The target is a type II toxin-antitoxin system RelE/ParE family toxin from Gammaproteobacteria.

Target sequence: MTRSDEYMNSLKAKLWQLLRQPKTGKARPELSPDIYSASVTSHIIFYRIHQKELQVIRILHARQDVTRHL

Starting minibinder sequence: MSEEDLEKVRELVRKAREIREKARRGEFTREDNEELSRAFTALIIILLKNAHDIPDEAMELLDEFPDIEDEVADLQ

A model of the two together, with the target as the first chain:
Amino acid sequence: MTRSDEYMNSLKAKLWQLLRQPKTGKARPELSPDIYSASVTSHIIFYRIHQKELQVIRILHARQDVTRHL
Amino acid sequence: MSEEDLEKVRELVRKAREIREKARRGEFTREDNEELSRAFTALIIILLKNAHDIPDEAMELLDEFPDIEDEVADLQ
């Protein structure tokens, strides 16, 4: 069983993609001008980009009510 | 992975299990939901920090976490 291995690989690939092309995520200006989100498997990564650094803010389960969390 | 980091991973999963039990009892709150999300975020950050050396136990614990999240979501 390698579900967690596949998940970790997908997450790393997504984060690498976002580092190279940070604006490919969905802009979330309703939260803050510098916040973006991107989906990976069953989760949504919320992140900020500052001086070429990707700062992971929160990883939410896609079935959670985002408005109640944020 | 240091023993300290592995113990943190164990604690994060234990917290998720406790939240699942609260959800099973109908006692799940918005604060519990936020805590579950923060726990998963912290877990992933630890695993990414240690990406070159993740012991089997930590990967098994990661495997369990989404199943916990799915059950909690199903109980809503």
């Amino acid at each position: 069983m390698t579900r967690s291995d596949e998940y970790m690989n997908s997450l790393k690939a997504k984060l690498w993609q976002l580092l190279r092309q940070p604006k490919t995520g969905k802009a979330r200006p309703e939260l803050s001008p510098d916040i973006y989100s991107a989906s990976v498997t069953s989760h949504i990564i919320f992140y900020r980009i500052h001086q070429k650094e990707l700062q992971v803010i929160r990883i939410l389960h896609a079935r959670q009510d985002v408005t109640r969390h944020l | 992975m240091s023993e300290e980091d592995l113990e943190k991973v164990r604690e994060l999963v234990r917290k998720a299990r406790e939240i699942r039990e609260k959800a099973r009892r109908g006692e799940f709150t918005r604060e519990d939901n936020e805590e579950l999300s923060r726990a998963f975020t912290a877990l992933i950050i630890i695993l990414l920090k240690n990406a070159h050396d993740i012991p089997d136990e930590a990967m098994e614990l990661l495997d369990e976490f989404p199943d916990i999240e799915d059950e909690v979501a199903d109980l809503q």

All structures and binding effects here are computed predictions, so experiments might show something different.

## Trial 1

Q: What happens when the binder changes Arg38 to Asp in helix 2, and Glu69 to Leu and Asp74 to Thr in helix 3?

A: Predicted affinity falls. The replacements reverse one charge and remove two others, but neither version has a reliable position on the target, so contacts cannot explain the loss. The starting design remains the current lead.

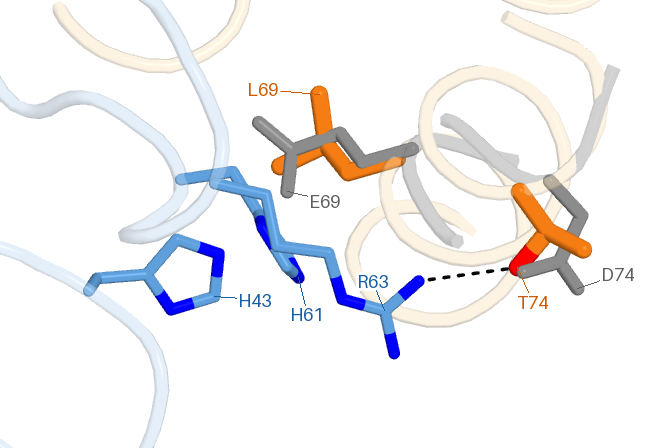
Glu69 to Leu and Asp74 to Thr with target His43, His61 and Arg63, showing old side chains in gray, new ones in orange and target residues in blue. Here and below, any dashes link polar atoms that lie close in one sampled model; a bond that most other predictions lack is treated as absent in the text.

## Trial 2

Q: How does the binder fare with Glu69 to Asp and Asp70 to Gly, side by side in helix 3?

A: Its predicted affinity falls below that of the start. Glycine tends to loosen helices, which may contribute, but there is no dependable bound structure to check this against.

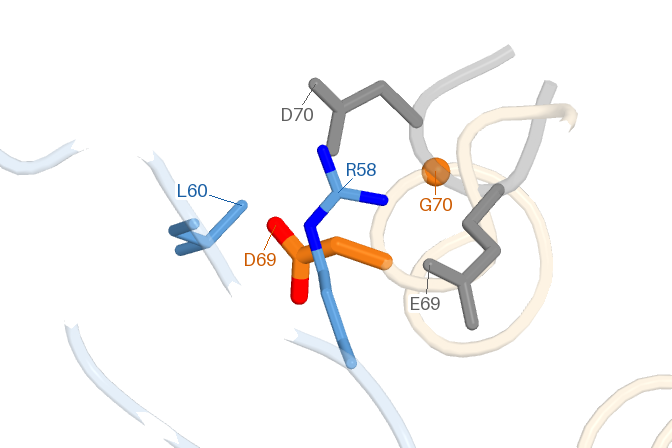
Glu69 to Asp and Asp70 to Gly with target Arg58 and Leu60, the old binder overlaid on the new pose.

## Trial 3

Q: What about Asn33 to Gln and Leu48 to Gln in helix 2, plus Ala73 to Ser in helix 3?

A: Predicted affinity falls again. Two nonpolar side chains become polar, possibly at a cost in packing, though how the proteins meet is still uncertain.

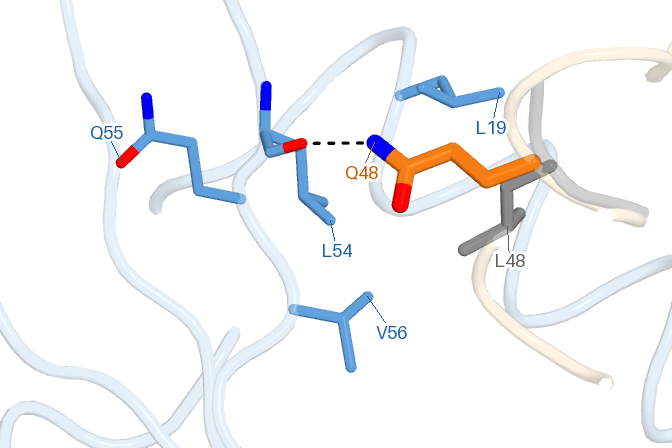
Leu48 to Gln with target Leu19, Leu54, Gln55 and Val56, the old binder overlaid on the new pose.

## Trial 4

Q: What follows from Glu34 to Thr and Leu47 to Ser, both in helix 2?

A: The result is a fall in predicted affinity. Both new residues favor helices less than the old ones do, a possible cause that the uncertain docking leaves open.

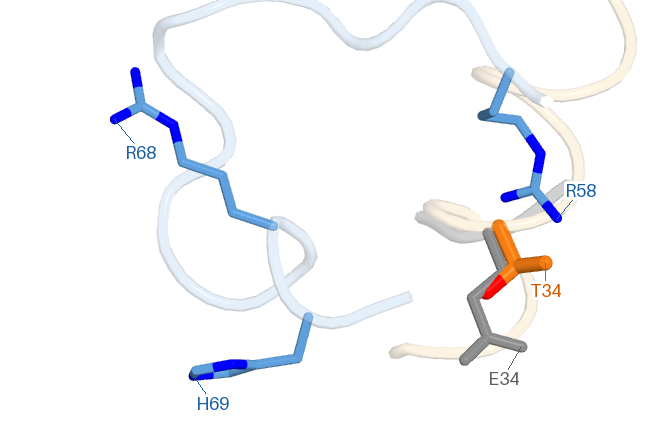
Glu34 to Thr with target Arg58, Arg68 and His69.

## Trial 5

Q: What does Thr41 to Ile in helix 2 do on its own?

A: Compared with the start, predicted affinity falls. Isoleucine keeps the branched shape of threonine and trades its hydroxyl for more hydrocarbon, but this alone does not settle the binder in a definite place.

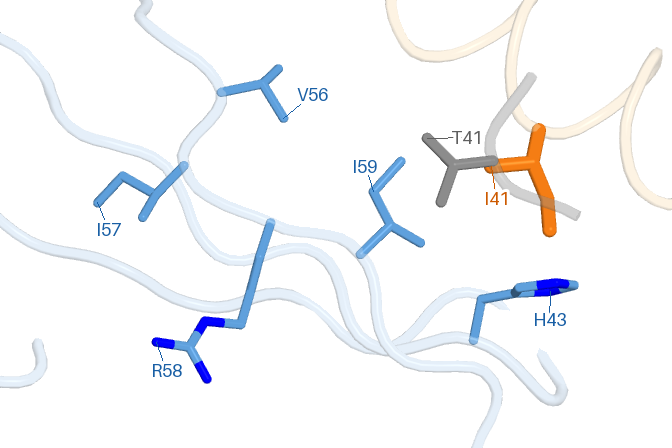
Thr41 to Ile with target His43, Val56, Ile57, Arg58 and Ile59.

## Trial 6

Q: Where do Leu62 to His and Glu69 to Thr, in helix 3, take the design?

A: Predicted affinity falls. A hydrophobic side chain and an acidic one both give way to polar, largely uncharged ones, and no trustworthy contacts show which matters.

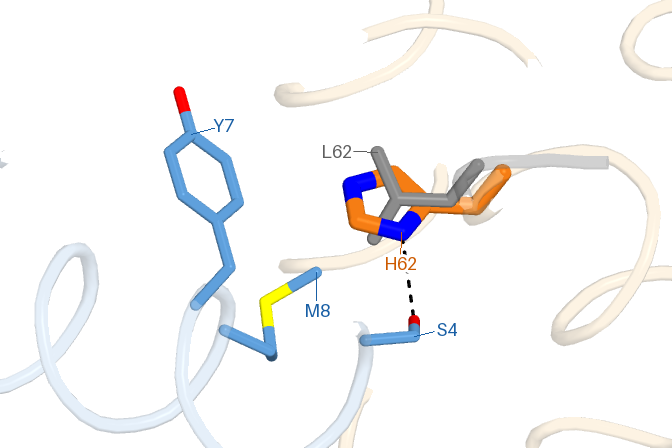
Leu62 to His with target Ser4, Tyr7 and Met8.

## Trial 7

Q: What is the effect of Glu69 to Phe alone, in helix 3?

A: Here too predicted affinity falls. With an aromatic ring in place of the acid, the binding arrangement is still unresolved, and the starting design is still the current lead.

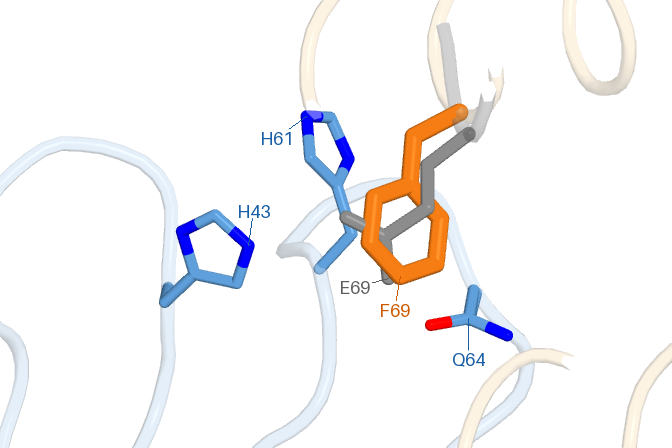
Glu69 to Phe with target His43, His61 and Gln64.

## Trial 8

Q: What happens when Arg30 to Glu and Thr41 to Ile in helix 2 join Pro66 to Leu in helix 3?

A: Predicted affinity rises, and all three replacements enter the current lead. The binder now has a well-defined position. Its Glu30 hydrogen-bonds to and rests against target His69, Ile41 lies against target Arg58 and Ile59, and Leu66 meets target Arg3 and Tyr7.

Removing proline may let helix 3 form more regularly, while an acid at position 30 plausibly suits this arginine-rich surface. No single replacement can take the credit, although trial 5 shows that Ile41 is not enough by itself.

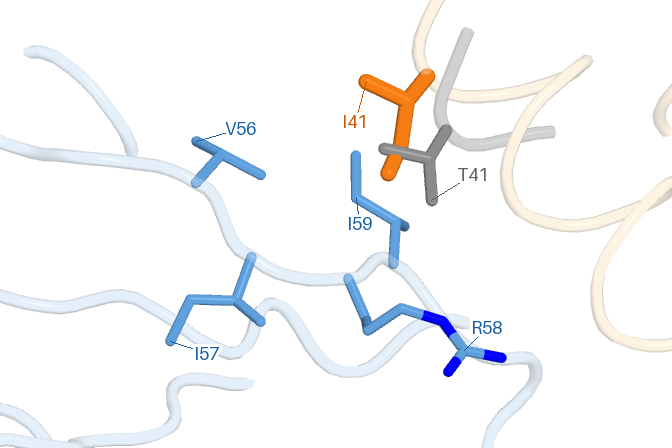
Thr41 to Ile with target Val56, Ile57, Arg58 and Ile59.

## Trial 9

Q: How does the current lead respond to Glu30 to Arg in helix 2, with Leu66 to Ile and Asp67 to Gln in helix 3?

A: Predicted affinity falls sharply, and the binder can no longer be placed reliably. In the current lead, Glu30 bonds to target His69, Leu66 touches target Arg3 and Tyr7, and Asp67 forms a salt bridge with that same arginine. Losing two acids near a basic surface is a likely cost, and the different branching of isoleucine may add to it.

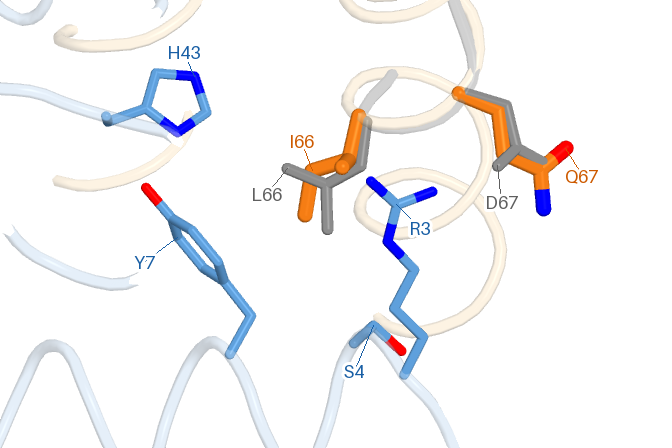
Leu66 to Ile and Asp67 to Gln with target Arg3, Ser4, Tyr7 and His43, the variant overlaid on the earlier design's pose.

## Trial 10

Q: What comes of pairing Met59 to Lys with Glu69 to Phe in helix 3?

A: Predicted affinity rises greatly, making this the current lead. Binder Met59 lies against target Ser4, Asp5 and Met8. Lysine keeps the backbone hydrogen bond to Ser4 and the contact with Asp5, and adds a salt bridge to that acid. Binder Phe69 gives up the glutamate's hydrogen bond to target His43 but still sits against it.

Elsewhere, binder Glu30 and Asn33 let go of target His69, Glu30 forms salt bridges with target Arg58 and Arg68, and Ile41 reaches target Val56. Better charge pairing and ring packing may both help, but their shares are unknown. Phe69 alone lowers predicted affinity in trial 7, so any benefit from it depends on context.

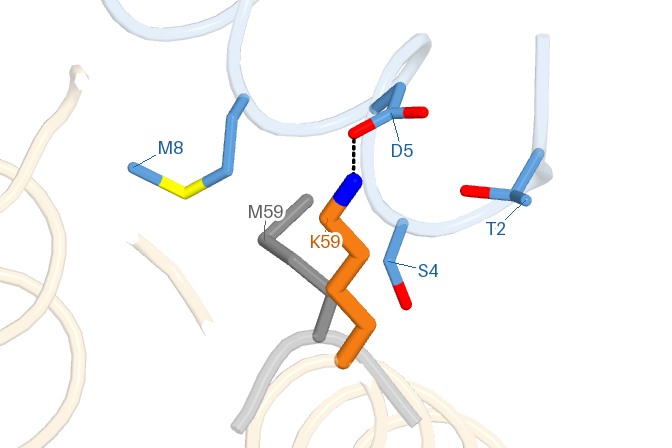
Met59 to Lys with target Thr2, Ser4, Asp5 and Met8.

## Trial 11

Q: What do Asp63 to Glu and Phe69 to Tyr do in helix 3?

A: They bring a steep fall in predicted affinity. Binder Asp63 has a salt bridge with target Arg3, whereas the longer glutamate touches Arg3 and Ser4 and bonds to their backbone. Tyr69 contacts target His43 and His61 and hydrogen-bonds to the backbone of target Ile59.

Meanwhile, binder Glu30 trades its bridge to target Arg68 for contact with His69, and binder Lys59 loses its bond to target Ser4. The new hydrogen bonds apparently do not repay the lost interactions.

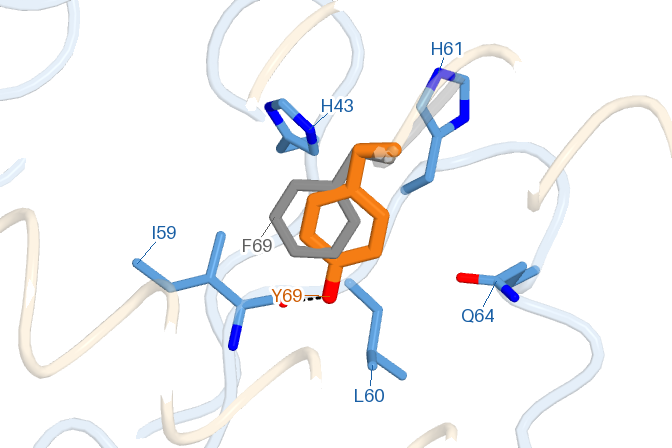
Phe69 to Tyr with target His43, Ile59, Leu60, His61 and Gln64.

## Trial 12

Q: What if helix 2 takes Ile41 to Tyr and Leu48 to Phe, and helix 3 takes Leu66 to Phe?

A: Predicted affinity falls far below that of the current lead, and the docking becomes uncertain. All three original side chains fit against the target: Ile41 at Val56, Arg58 and Ile59, Leu48 at Met8 and Lys12, and Leu66 at Arg3 and Tyr7. Rigid aromatic rings may be too bulky for one or more of these sites.

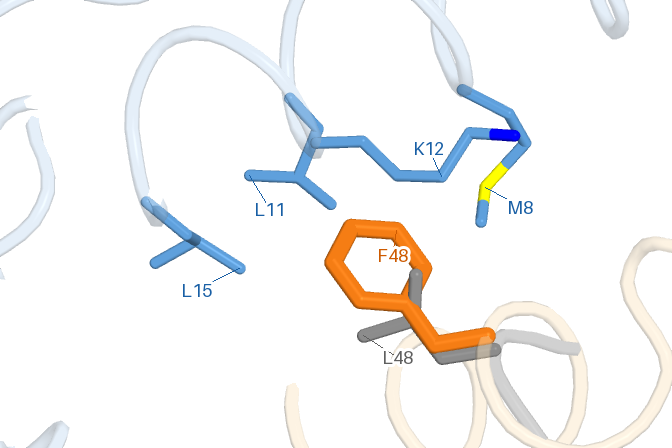
Leu48 to Phe with target Met8, Leu11, Lys12 and Leu15, the variant overlaid on the earlier design's pose.

## Trial 13

Q: How does the single replacement Leu66 to Lys in helix 3 turn out?

A: The fall in predicted affinity is large. Leucine nestles against target Arg3 and Tyr7, while lysine keeps the Tyr7 contact but puts a positive charge beside Arg3. Binder Asp70 also loses its salt bridge to that arginine, though binder Asp63 gains a hydrogen bond to target Ser4. Repulsion is the likely cause, suggesting that this position is better left nonpolar.

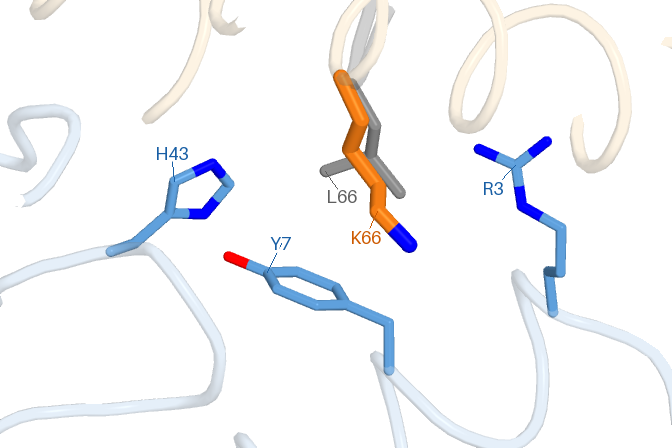
Leu66 to Lys with target Arg3, Tyr7 and His43.

## Trial 14

Q: What results from Phe69 to Asn and Ala73 to Tyr, a turn apart in helix 3?

A: Predicted affinity falls heavily, with no clear bound arrangement left. In the current lead, Phe69 leans on target His43 and Ala73 on target His61. Asparagine may offer too little packing surface, or tyrosine may crowd a space suited to alanine.

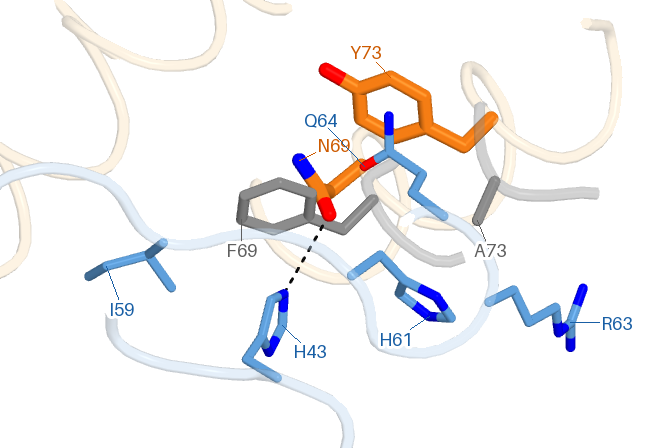
Ala73 to Tyr and Phe69 to Asn with target His43, Ile59, His61, Arg63 and Gln64.

## Trial 15

Q: What about Phe28 to Asn in a binder loop, together with Phe69 to Tyr in helix 3?

A: Predicted affinity falls by a wide margin. Phe28 only grazes target Gln64, and asparagine makes no lasting contact. Tyr69 again bonds to the backbone of target Ile59, but here the packing against His43 disappears, as does the bridge from binder Asp63 to target Arg3.

Both Tyr69 variants lose a salt bridge elsewhere, hinting that the hydroxyl shifts the binder, though neither tests tyrosine alone.

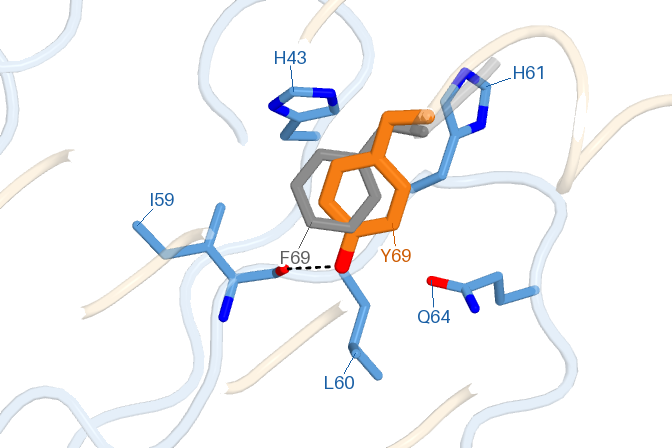
Phe69 to Tyr with target His43, Ile59, Leu60, His61 and Gln64.

## Trial 16

Q: How do Ile41 to Met in helix 2 and Asp63 to Arg in helix 3 affect the design?

A: Its predicted affinity falls steeply, and its position on the target is in doubt. Arginine replaces an acid paired with target Arg3, probably turning attraction into repulsion. Flexible methionine may also fit target Val56, Arg58 and Ile59 less snugly than isoleucine does.

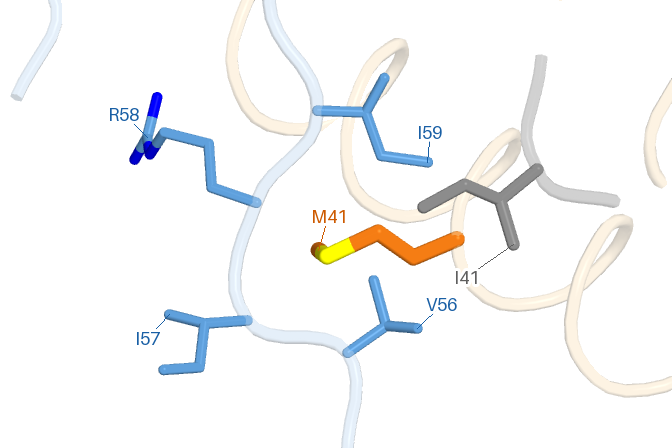
Ile41 to Met with target Val56, Ile57, Arg58 and Ile59.

## Trial 17

Q: What happens with Phe40 to Leu in helix 2, plus Leu66 to Asp and Phe69 to Thr in helix 3?

A: A large fall in predicted affinity follows, without a dependable complex. In the current lead, Phe40 covers target Tyr7, His43 and Ile59, with binder Leu66 sharing Tyr7 and binder Phe69 sharing His43. Shrinking these side chains and making two of them polar probably breaks up a continuous hydrophobic patch.

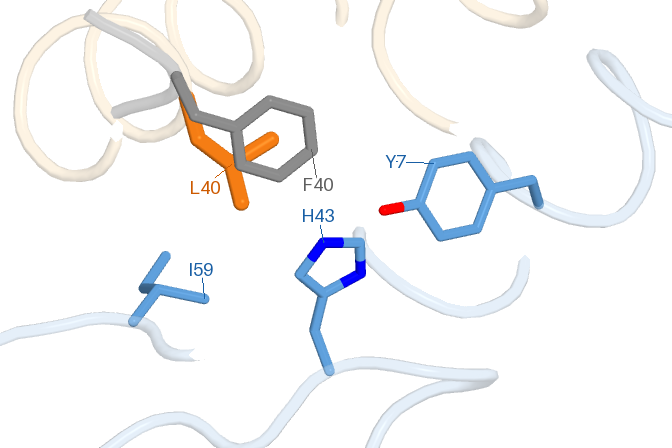
Phe40 to Leu with target Tyr7, His43 and Ile59.

## Trial 18

Q: What is the outcome of Glu30 to Gln, Leu47 to Ile and Leu48 to Ala, all in helix 2?

A: Predicted affinity falls sharply, leaving the trial 10 design as the current lead. Glu30 bridges to target Arg58 and Arg68, but neutral glutamine merely brushes Arg58. Leu48 reaches target Met8 and Lys12, whereas alanine hardly meets Met8. Ile47 preserves its predecessor's contact with Met8.

Binder Ser37 gains contact with target Arg58, while binder Asp63 loses its bridge to target Arg3. Lost charge pairs and thinner packing are both plausible causes.

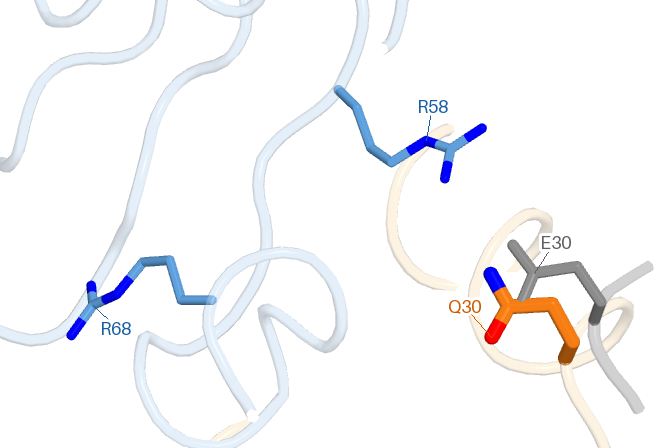
Glu30 to Gln with target Arg58 and Arg68.

## Trial 19

Q: What does Asn50 to Glu do in the loop between helices 2 and 3?

A: Predicted affinity rises, and the replacement is kept. Neither side chain has a persistent contact with the target, and the one new contact is between binder Ala73 and target Arg63. Extra negative charge might help at a distance, but the contacts give no direct explanation.

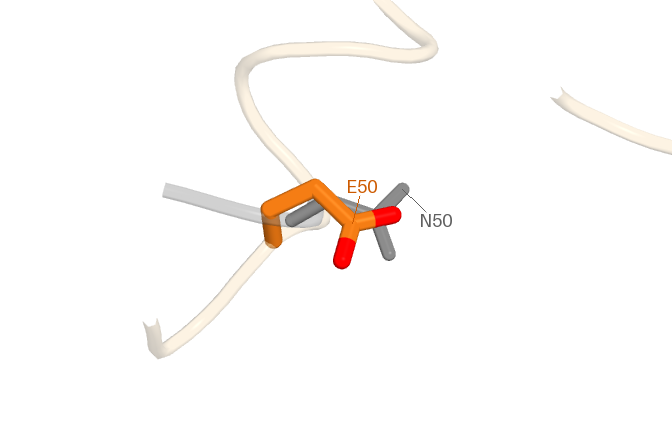
Asn50 to Glu, with no target residue near enough to be drawn.

## What the predictions favor

The best design overall comes from trial 19, with predicted affinity far above the start and a confidently modelled interface. It carries Arg30 to Glu, Thr41 to Ile, Asn50 to Glu, Met59 to Lys, Pro66 to Leu and Glu69 to Phe.

Final sequence: MSEEDLEKVRELVRKAREIREKARRGEFTEEDNEELSRAFIALIIILLKEAHDIPDEAKELLDEFLDIFDEVADLQ

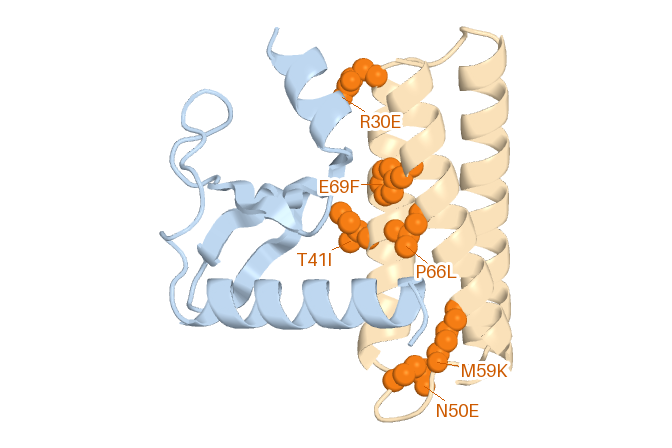
The whole final complex, with the target in pale blue, the binder in pale orange and side chains that differ from the start as orange spheres.

The predictions favor a hydrophobic face spanning helices 2 and 3. Binder Ile44, Leu47, Leu48 and Leu62 gather around target Met8. Binder Phe40 and Leu66 meet target Tyr7, Phe40 and Phe69 meet target His43, and Ile41 lies along the target strand from Val56 to Ile59.

Around this face, they favor complementary charges. Binder Asp63, Asp67 and Asp70 surround target Arg3, Glu30 pairs with target Arg58 and Arg68, Asp74 with target Arg63, and Lys59 with target Asp5. Binder Asn33 and Ser37 add hydrogen bonds to target Gln64 and the Ile59 backbone, respectively. Small Ala73 fits against target His61 and Arg63, and glutamate is preferred to asparagine at binder position 50.

The clearest thing to avoid is a positive charge at binder position 66, beside target Arg3. On less direct evidence, because the replacements come in groups, the predictions also disfavor removing the interface acids, lengthening Asp63, shrinking the hydrophobic side chains, putting aromatic rings at positions 41, 48, 66 or 73, and exchanging Phe69 for tyrosine or a small polar residue.